# Side-chain changes in a minibinder against glycine cleavage system H protein

Target, glycine cleavage system H protein: MSNIPSELKYLSSHEWVRVEADGETAVIGITDHAQELLGDVVFVELPELGNELASGDEAGVVESVKAASDIFAPVSGEVIAINESLEDAPETVNSEPYDEGWFFKVKLSDSSELEALLDADAYADVCEADDH

Starting minibinder: SQRARIAKVRRQIRRAKKNEKLRVKGLSKVVRRFEREGDYEMAEEFARRVKRAYADYDERKARLLRKLARALAQ

Structure prediction before any mutation:
């Protein structure tokens, strides 16, 4: 159905997490499934650089032609980067959700939280449930 | 500290204004798209969302200004 990369971790609220090679940086975005549900994205509110997020915090907002949804922090950490290209081109979330459509990066404060996230197979079950 | 609290609130005000501009920009593109397609009912719907975006900023700014006043009084 939707592209679900096997190397990522996921929340049931449709955020994805990629851990970078340094093992300390997590990149966050929303899945291909999420952008399909949302439709054309018109605005993304990103977290503030330097903010400390706790897992489960509301970190931002995605607004589309159909809906607005909160972006939840999948893991705890300090926001060390935001994707400023989404200010001018929020539609990149639709076209490249796993690549140029990333939202923000955190420096992990508790890497054990990654173990609580869904793997691709478990996330696929979430997506199948949404289709009903 | 008072200085840190004041600086934080001022950053929040600037950020809220930036987000208002970006949200209005995105919604306004949708208004223009529906106008070009002749779908004036949908264009009006999104024009109402633009108006809501301005109102949301006004409400947030009012809250932040009260917070700033409290920080300055400390």

All structures and outcomes described here were predicted by computation, and none was measured in an experiment.

## Round 1: R23→E

Changing R23→E in the binder's first helix was predicted to destabilize the complex severely. R23 had rested against target F43 and formed a salt bridge with target E63, whereas the variant could not be placed reliably. A carboxylate facing E63 probably turned attraction into repulsion. The starting design remained the current lead.

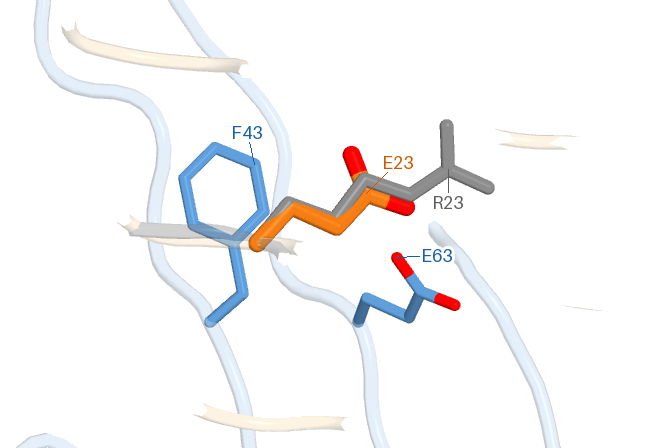
Binder R23→E overlaid on the earlier pose, with the old side chain gray, the new one orange, and target F43 and E63 blue. Each close-up shows one of several predicted models, with close polar atoms joined by dashes; the discussion ignores those that don't recur across predictions.

## Round 2: L27→K

The first-helix change L27→K was expected to reduce affinity and was dropped. Leucine had only grazed target V42 and E63. Lysine formed a salt bridge with E63, and binder R23 gained one with target E45. The new ion pairs may not have repaid the cost of bringing a charge near the nonpolar V42.

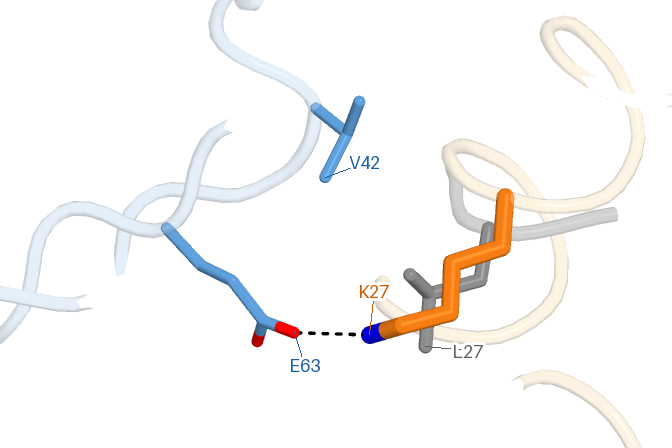
Binder L27→K with target V42 and E63.

## Round 3: V30→A and R33→L

Together, V30→A and R33→L in the first helix were predicted to destabilize the complex. V30 had lain against target V65, but alanine merely brushed target V42. R33 had paired with target D40, while leucine found no lasting partner. Lost nonpolar contact, lost charge pairing or both could have been responsible, and neither change was kept.

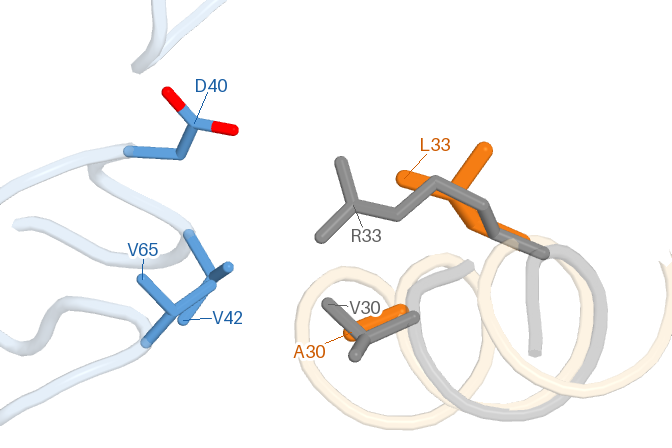
Binder V30→A and R33→L with target D40, V42 and V65.

## Round 4: R15→N and K17→E

A large drop in predicted affinity followed R15→N and K17→E in the first helix. On the target, R15 had formed a salt bridge with E45, hydrogen-bonded to the L46 backbone and leaned against E48. Binder K17 had made no consistent contact. The variant had no dependable binding mode and was discarded. Shorter reach at position 15 and added negative charge near an acidic target may both have contributed.

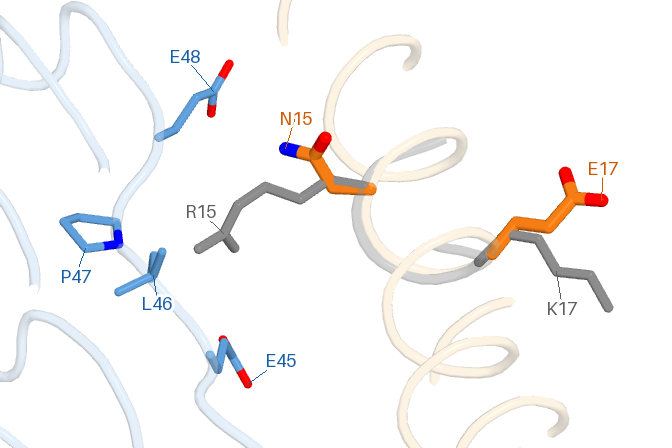
Binder R15→N and K17→E overlaid on the earlier pose, with target E45, L46, P47 and E48.

## Round 5: L22→K

L22→K, also in the first helix, was predicted to destabilize the complex greatly. Leucine had nestled against target F43 and E87, and no convincing arrangement emerged with lysine. Despite the nearby glutamate, a charged group appeared poorly suited to a site beside an aromatic ring. The current lead kept L22.

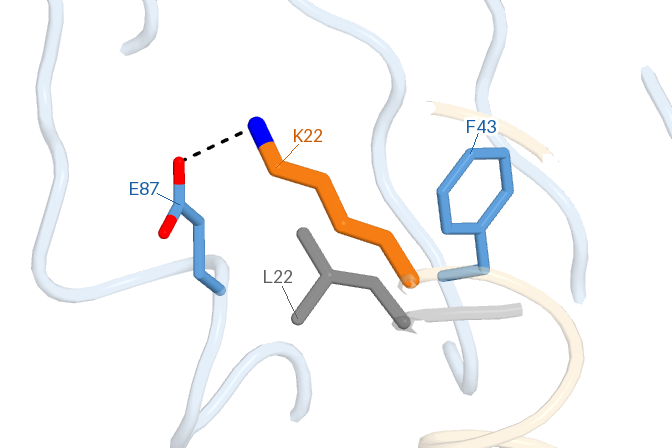
Binder L22→K with target F43 and E87.

## Round 6: K18→N

Affinity was expected to fall with the first-helix change K18→N. The salt bridge from lysine to target E87 gave way to a marginal contact. Asparagine, being shorter and neutral, probably lacked both the reach and the charge to hold that glutamate, so K18 stayed.

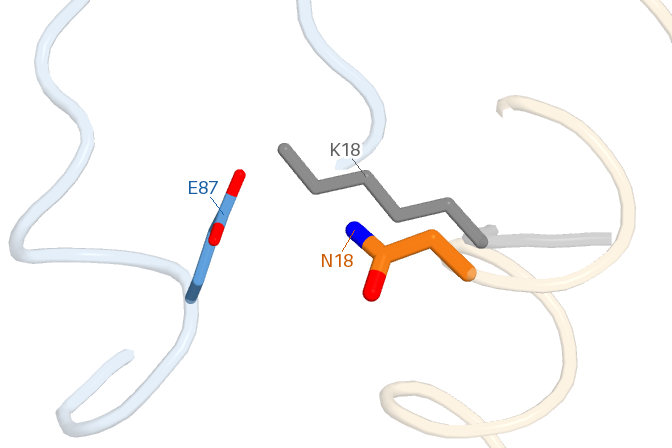
Binder K18→N with target E87.

## Round 7: R15→Q and N19→L

The first-helix pair R15→Q and N19→L was predicted to destabilize the complex and was not retained. Glutamine only skimmed target L46, giving up arginine's backbone hydrogen bond and its contacts with target E45 and E48. Leucine sat against target F43 and E45, as asparagine had. The visible losses lay at position 15, although the effects of the changes were not separated.

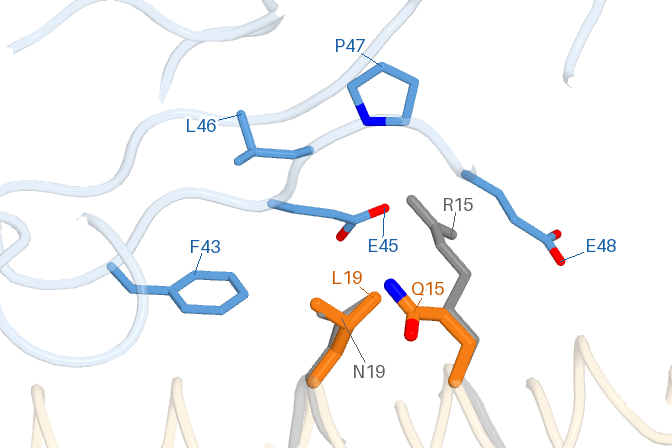
Binder R15→Q and N19→L with target F43, E45, L46, P47 and E48.

## Round 8: R49→E

In the binder's second helix, R49→E was expected to reduce affinity sharply. Arginine had hydrogen-bonded to the backbone of target V65, and the variant's position on the target was uncertain. A glutamate side chain cannot donate such a bond and may also have been repelled by the acidic surface. The current lead was unchanged.

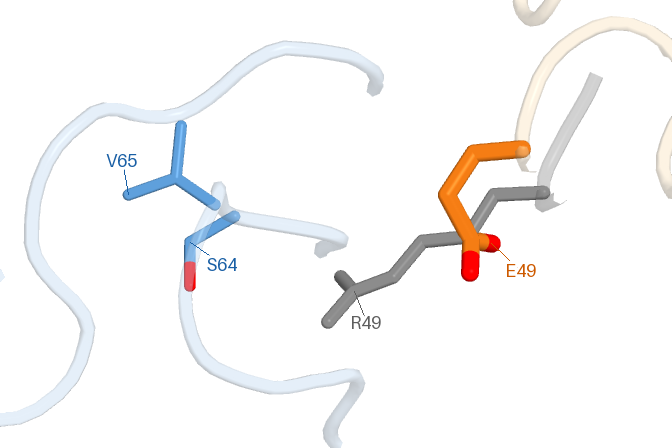
Binder R49→E with target S64 and V65.

## Round 9: F46→H

F46→H in the second helix was predicted to leave stability about the same. Nonpolar contact with target V65 was exchanged for a hydrogen bond to its backbone. Binder R15 and R49 gained hydrogen bonds to the backbones of target P47 and S64, respectively, and binder L27 settled against target E63. These gains may simply have offset the lost packing, and the change was not adopted.

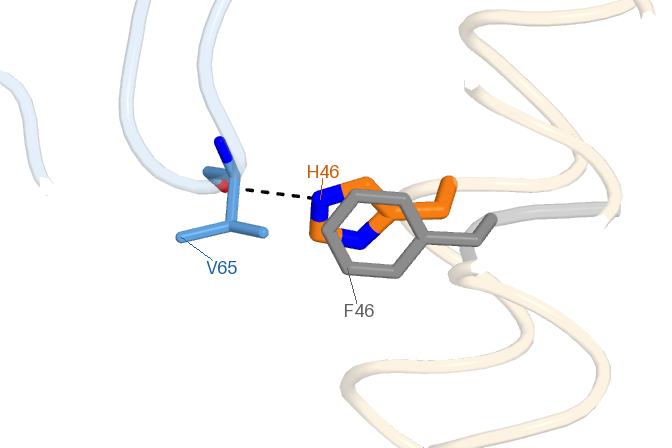
Binder F46→H with target V65.

## Round 10: L22→N and K29→Y

Combining L22→N and K29→Y in the first helix was predicted to destabilize the complex markedly. L22 had contacted target F43 and E87, while K29 had scarcely reached target D88. The variant gave no trustworthy arrangement and was set aside. A polar residue beside F43 was a plausible cause, as in round 5, but the tyrosine could not be excluded.

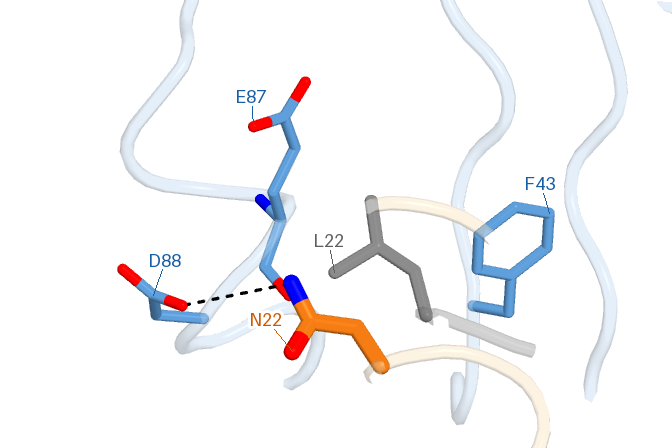
Binder L22→N with target F43, E87 and D88.

## Round 11: R23→L

R23→L was expected to reduce affinity substantially, and R23 was retained. Arginine's contacts with target F43 and E63 gave way to a poorly defined complex. Since neutral leucine, like glutamate, fared badly, repulsion alone could not explain this position. The site seemed to need both a long side chain against the ring and a positive tip for E63.

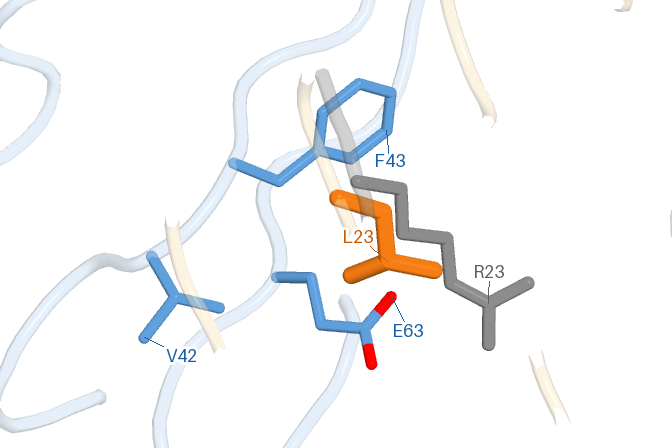
Binder R23→L with target V42, F43 and E63.

## Round 12: R15→K and L22→V

The conservative changes R15→K and L22→V were predicted to destabilize the complex. Lysine preserved the hydrogen bond to the target L46 backbone but not the contacts with target E45 and E48. Valine still met target F43 and E87. Arginine's broad guanidinium group may have served several partners better than an amine could, though valine may also have mattered. Neither change was carried forward.

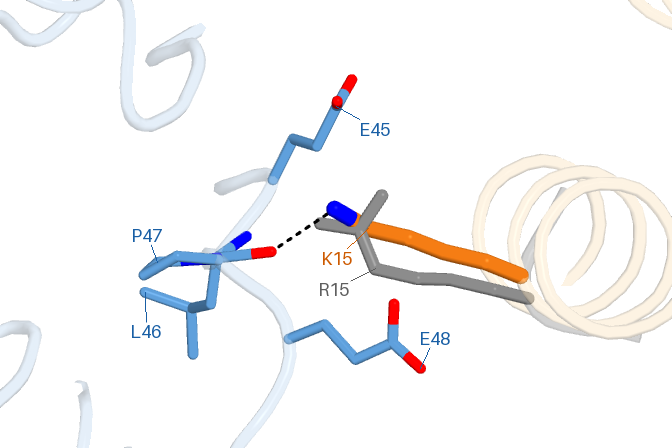
Binder R15→K with target E45, L46, P47 and E48.

## Round 13: L22→A

Predicted affinity was essentially unchanged by L22→A. Alanine maintained contact with target F43 and E87. Binder K18 gained a salt bridge with target E84 and closer contact with E87, while binder N19 lost its packing against target E45. Position 22 therefore appeared to depend more on nonpolar character than on bulk. The current lead stayed in place.

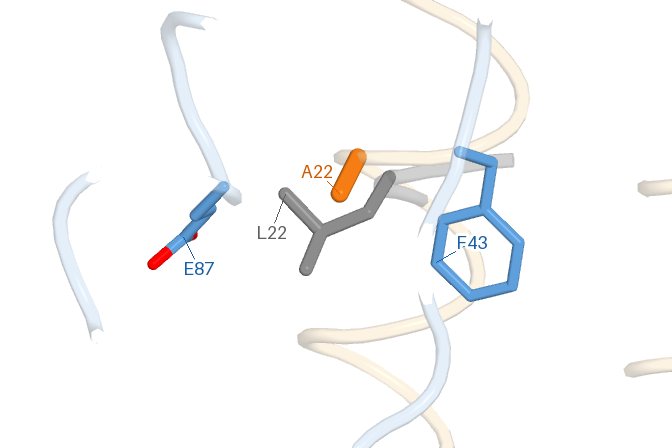
Binder L22→A with target F43 and E87.

## Round 14: R23→E and K25→Y

Strong destabilization was predicted for R23→E together with K25→Y. These first-helix changes removed the positive groups that had paired with target E63 and D88, and the variant could not be positioned with confidence. R23→E alone had already been very damaging, so the effect of the tyrosine remained unknown. Both were discarded.

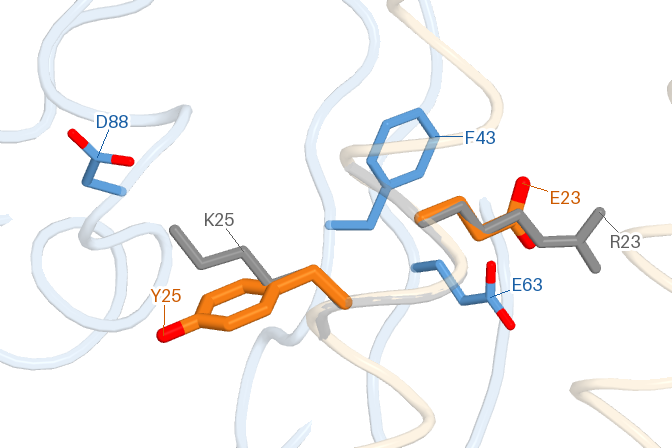
Binder K25→Y and R23→E overlaid on the earlier pose, with target F43, E63 and D88.

## Round 15: N19→Q

Lengthening a first-helix amide through N19→Q was expected to reduce affinity. Glutamine lay against target F43 and E45 just as asparagine had, so the contacts did not explain the result. N19 remained in the current lead.

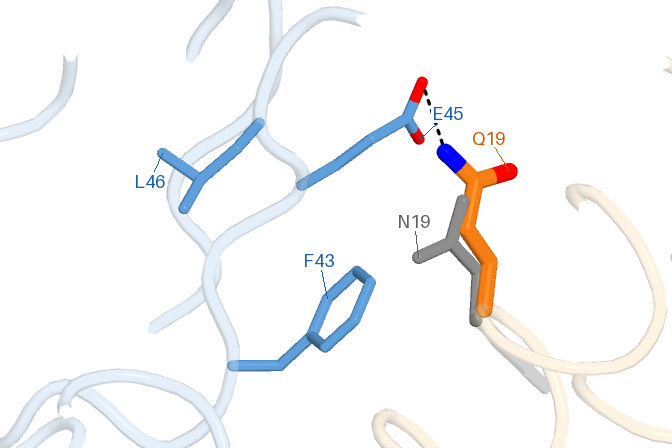
Binder N19→Q with target F43, E45 and L46.

## Round 16: N19→Y and K25→E

N19→Y with K25→E was predicted to destabilize the complex severely and was not kept. N19 had fitted against target F43 and E45, and K25 had paired with target D88, but the variant had no well-defined placement. Crowding by tyrosine and repulsion between the new glutamate and D88 were both possible causes.

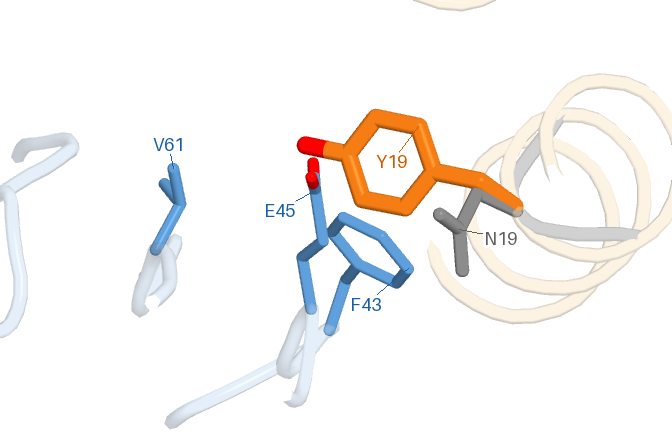
Binder N19→Y overlaid on the earlier pose, with target F43, E45 and V61.

## Round 17: L27→F

The first-helix change L27→F was expected to enhance affinity. Phenylalanine pressed against target V42 and E63, which leucine had hardly reached. Target E45 gained packing from binder R15 and a hydrogen bond from binder N19, while binder R11 lost its salt bridge with target E48. The ring probably filled spare room without the charge that lysine had introduced. This variant became the current lead.

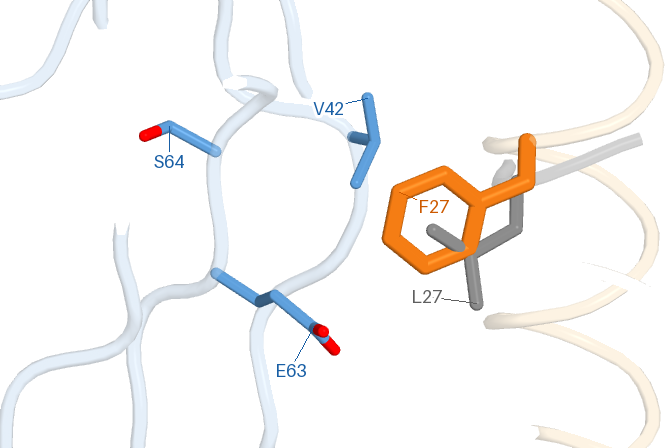
Binder L27→F with target V42, E63 and S64.

## Round 18: F27→L and F46→L

The reversion F27→L, combined with F46→L in the second helix, was predicted to stabilize the complex further and gave the new current lead. Binder L27 stayed against target V42 but no longer against E63, and binder L46 contacted target V65 as phenylalanine had.

Elsewhere, binder R11 regained its salt bridge with target E48, and binder V30 and R49 closed against target V42 and E63, respectively. The contacts with target E45 gained in round 17 disappeared, as did a hydrogen bond from binder K29 to the target D88 backbone. The smaller residue at position 46 may have let its neighbors settle closer, allowing leucine at 27 to reach V42.

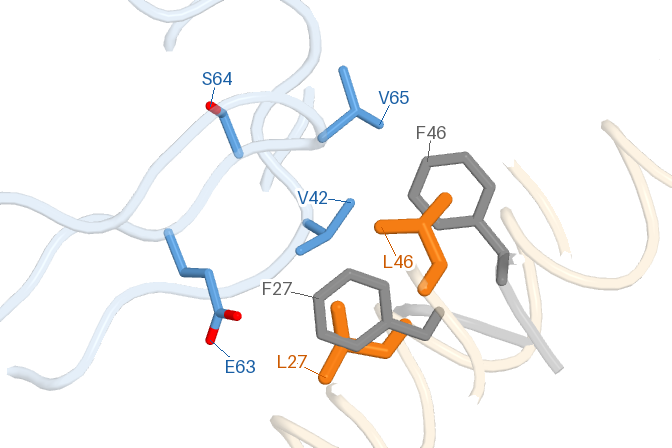
Binder F27→L and F46→L with target V42, E63, S64 and V65.

## Round 19: L22→M and G26→K

L22→M and G26→K in the first helix were expected to reduce affinity greatly. Methionine kept leucine's contacts with target F43 and E87. Glycine had lain just within reach of target V42, whereas lysine leaned on F43 and hydrogen-bonded to the E87 backbone. However, binder K18 and K25 lost their salt bridges with target E87 and D88, and binder N19 came away from F43. Added bulk at position 26 may have displaced the helix, although a role for methionine could not be excluded. Neither change was kept.

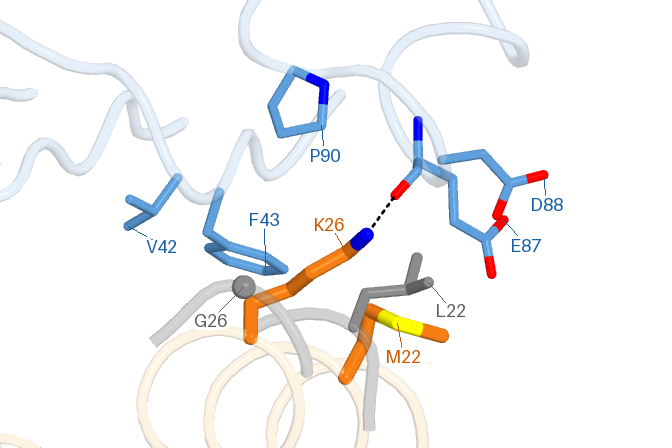
Binder L22→M and G26→K with target V42, F43, E87, D88 and P90.

## Final design

The best design overall came from round 18: SQRARIAKVRRQIRRAKKNEKLRVKGLSKVVRRFEREGDYEMAEELARRVKRAYADYDERKARLLRKLARALAQ

Because position 27 had returned to leucine, this design differed from the start only by F46→L. That change alone was thus predicted to stabilize the complex relative to the start. In the confidently modelled final interface, binder F34 also lay against target V65, and binder R60, rather than R15, formed the salt bridge with target E45. Binder R49 paired with target E63 and hydrogen-bonded to the backbones of target S64 and V65.

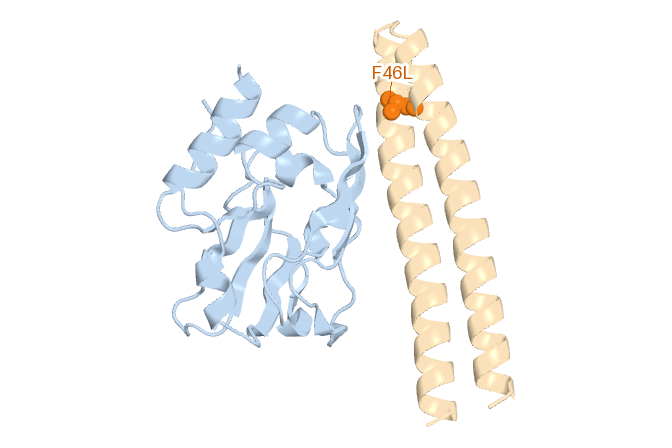
The final complex, with the target pale blue, the binder pale orange and the side chain that differs from the start shown as orange spheres.

## What the target wants from a binder

The predictions favored positive side chains arranged around a nonpolar patch formed by target V42, F43 and V65. Binder R23 and R49, both paired with target E63, and K18, paired with target E87, had support from single changes. Arginine also seemed preferable at position 15, although it was only replaced alongside other changes. Binder R11, K25, R33 and R60 supplied further salt bridges that were not tested individually.

Over the patch, the predictions favored nonpolar side chains of suitable size. Leucine or alanine suited binder position 22 beside target F43, and leucine did better than phenylalanine at position 46, where it joined binder V30 and F34 around target V65. At position 27, beside target V42, phenylalanine helped when binder F46 was present, while the best design had leucine at both sites. Asparagine was preferred to glutamine at position 19.

The predictions argued against acidic residues at binder positions 23 and 49, leucine at 23, and lysine at 22 or 27. Paired changes suggested, less directly, avoiding bulk at 19 and 26 and a polar residue at 22. Added salt bridges or hydrogen bonds did not by themselves raise predicted affinity, so the favored design combined a close nonpolar fit with the charge pairs around it.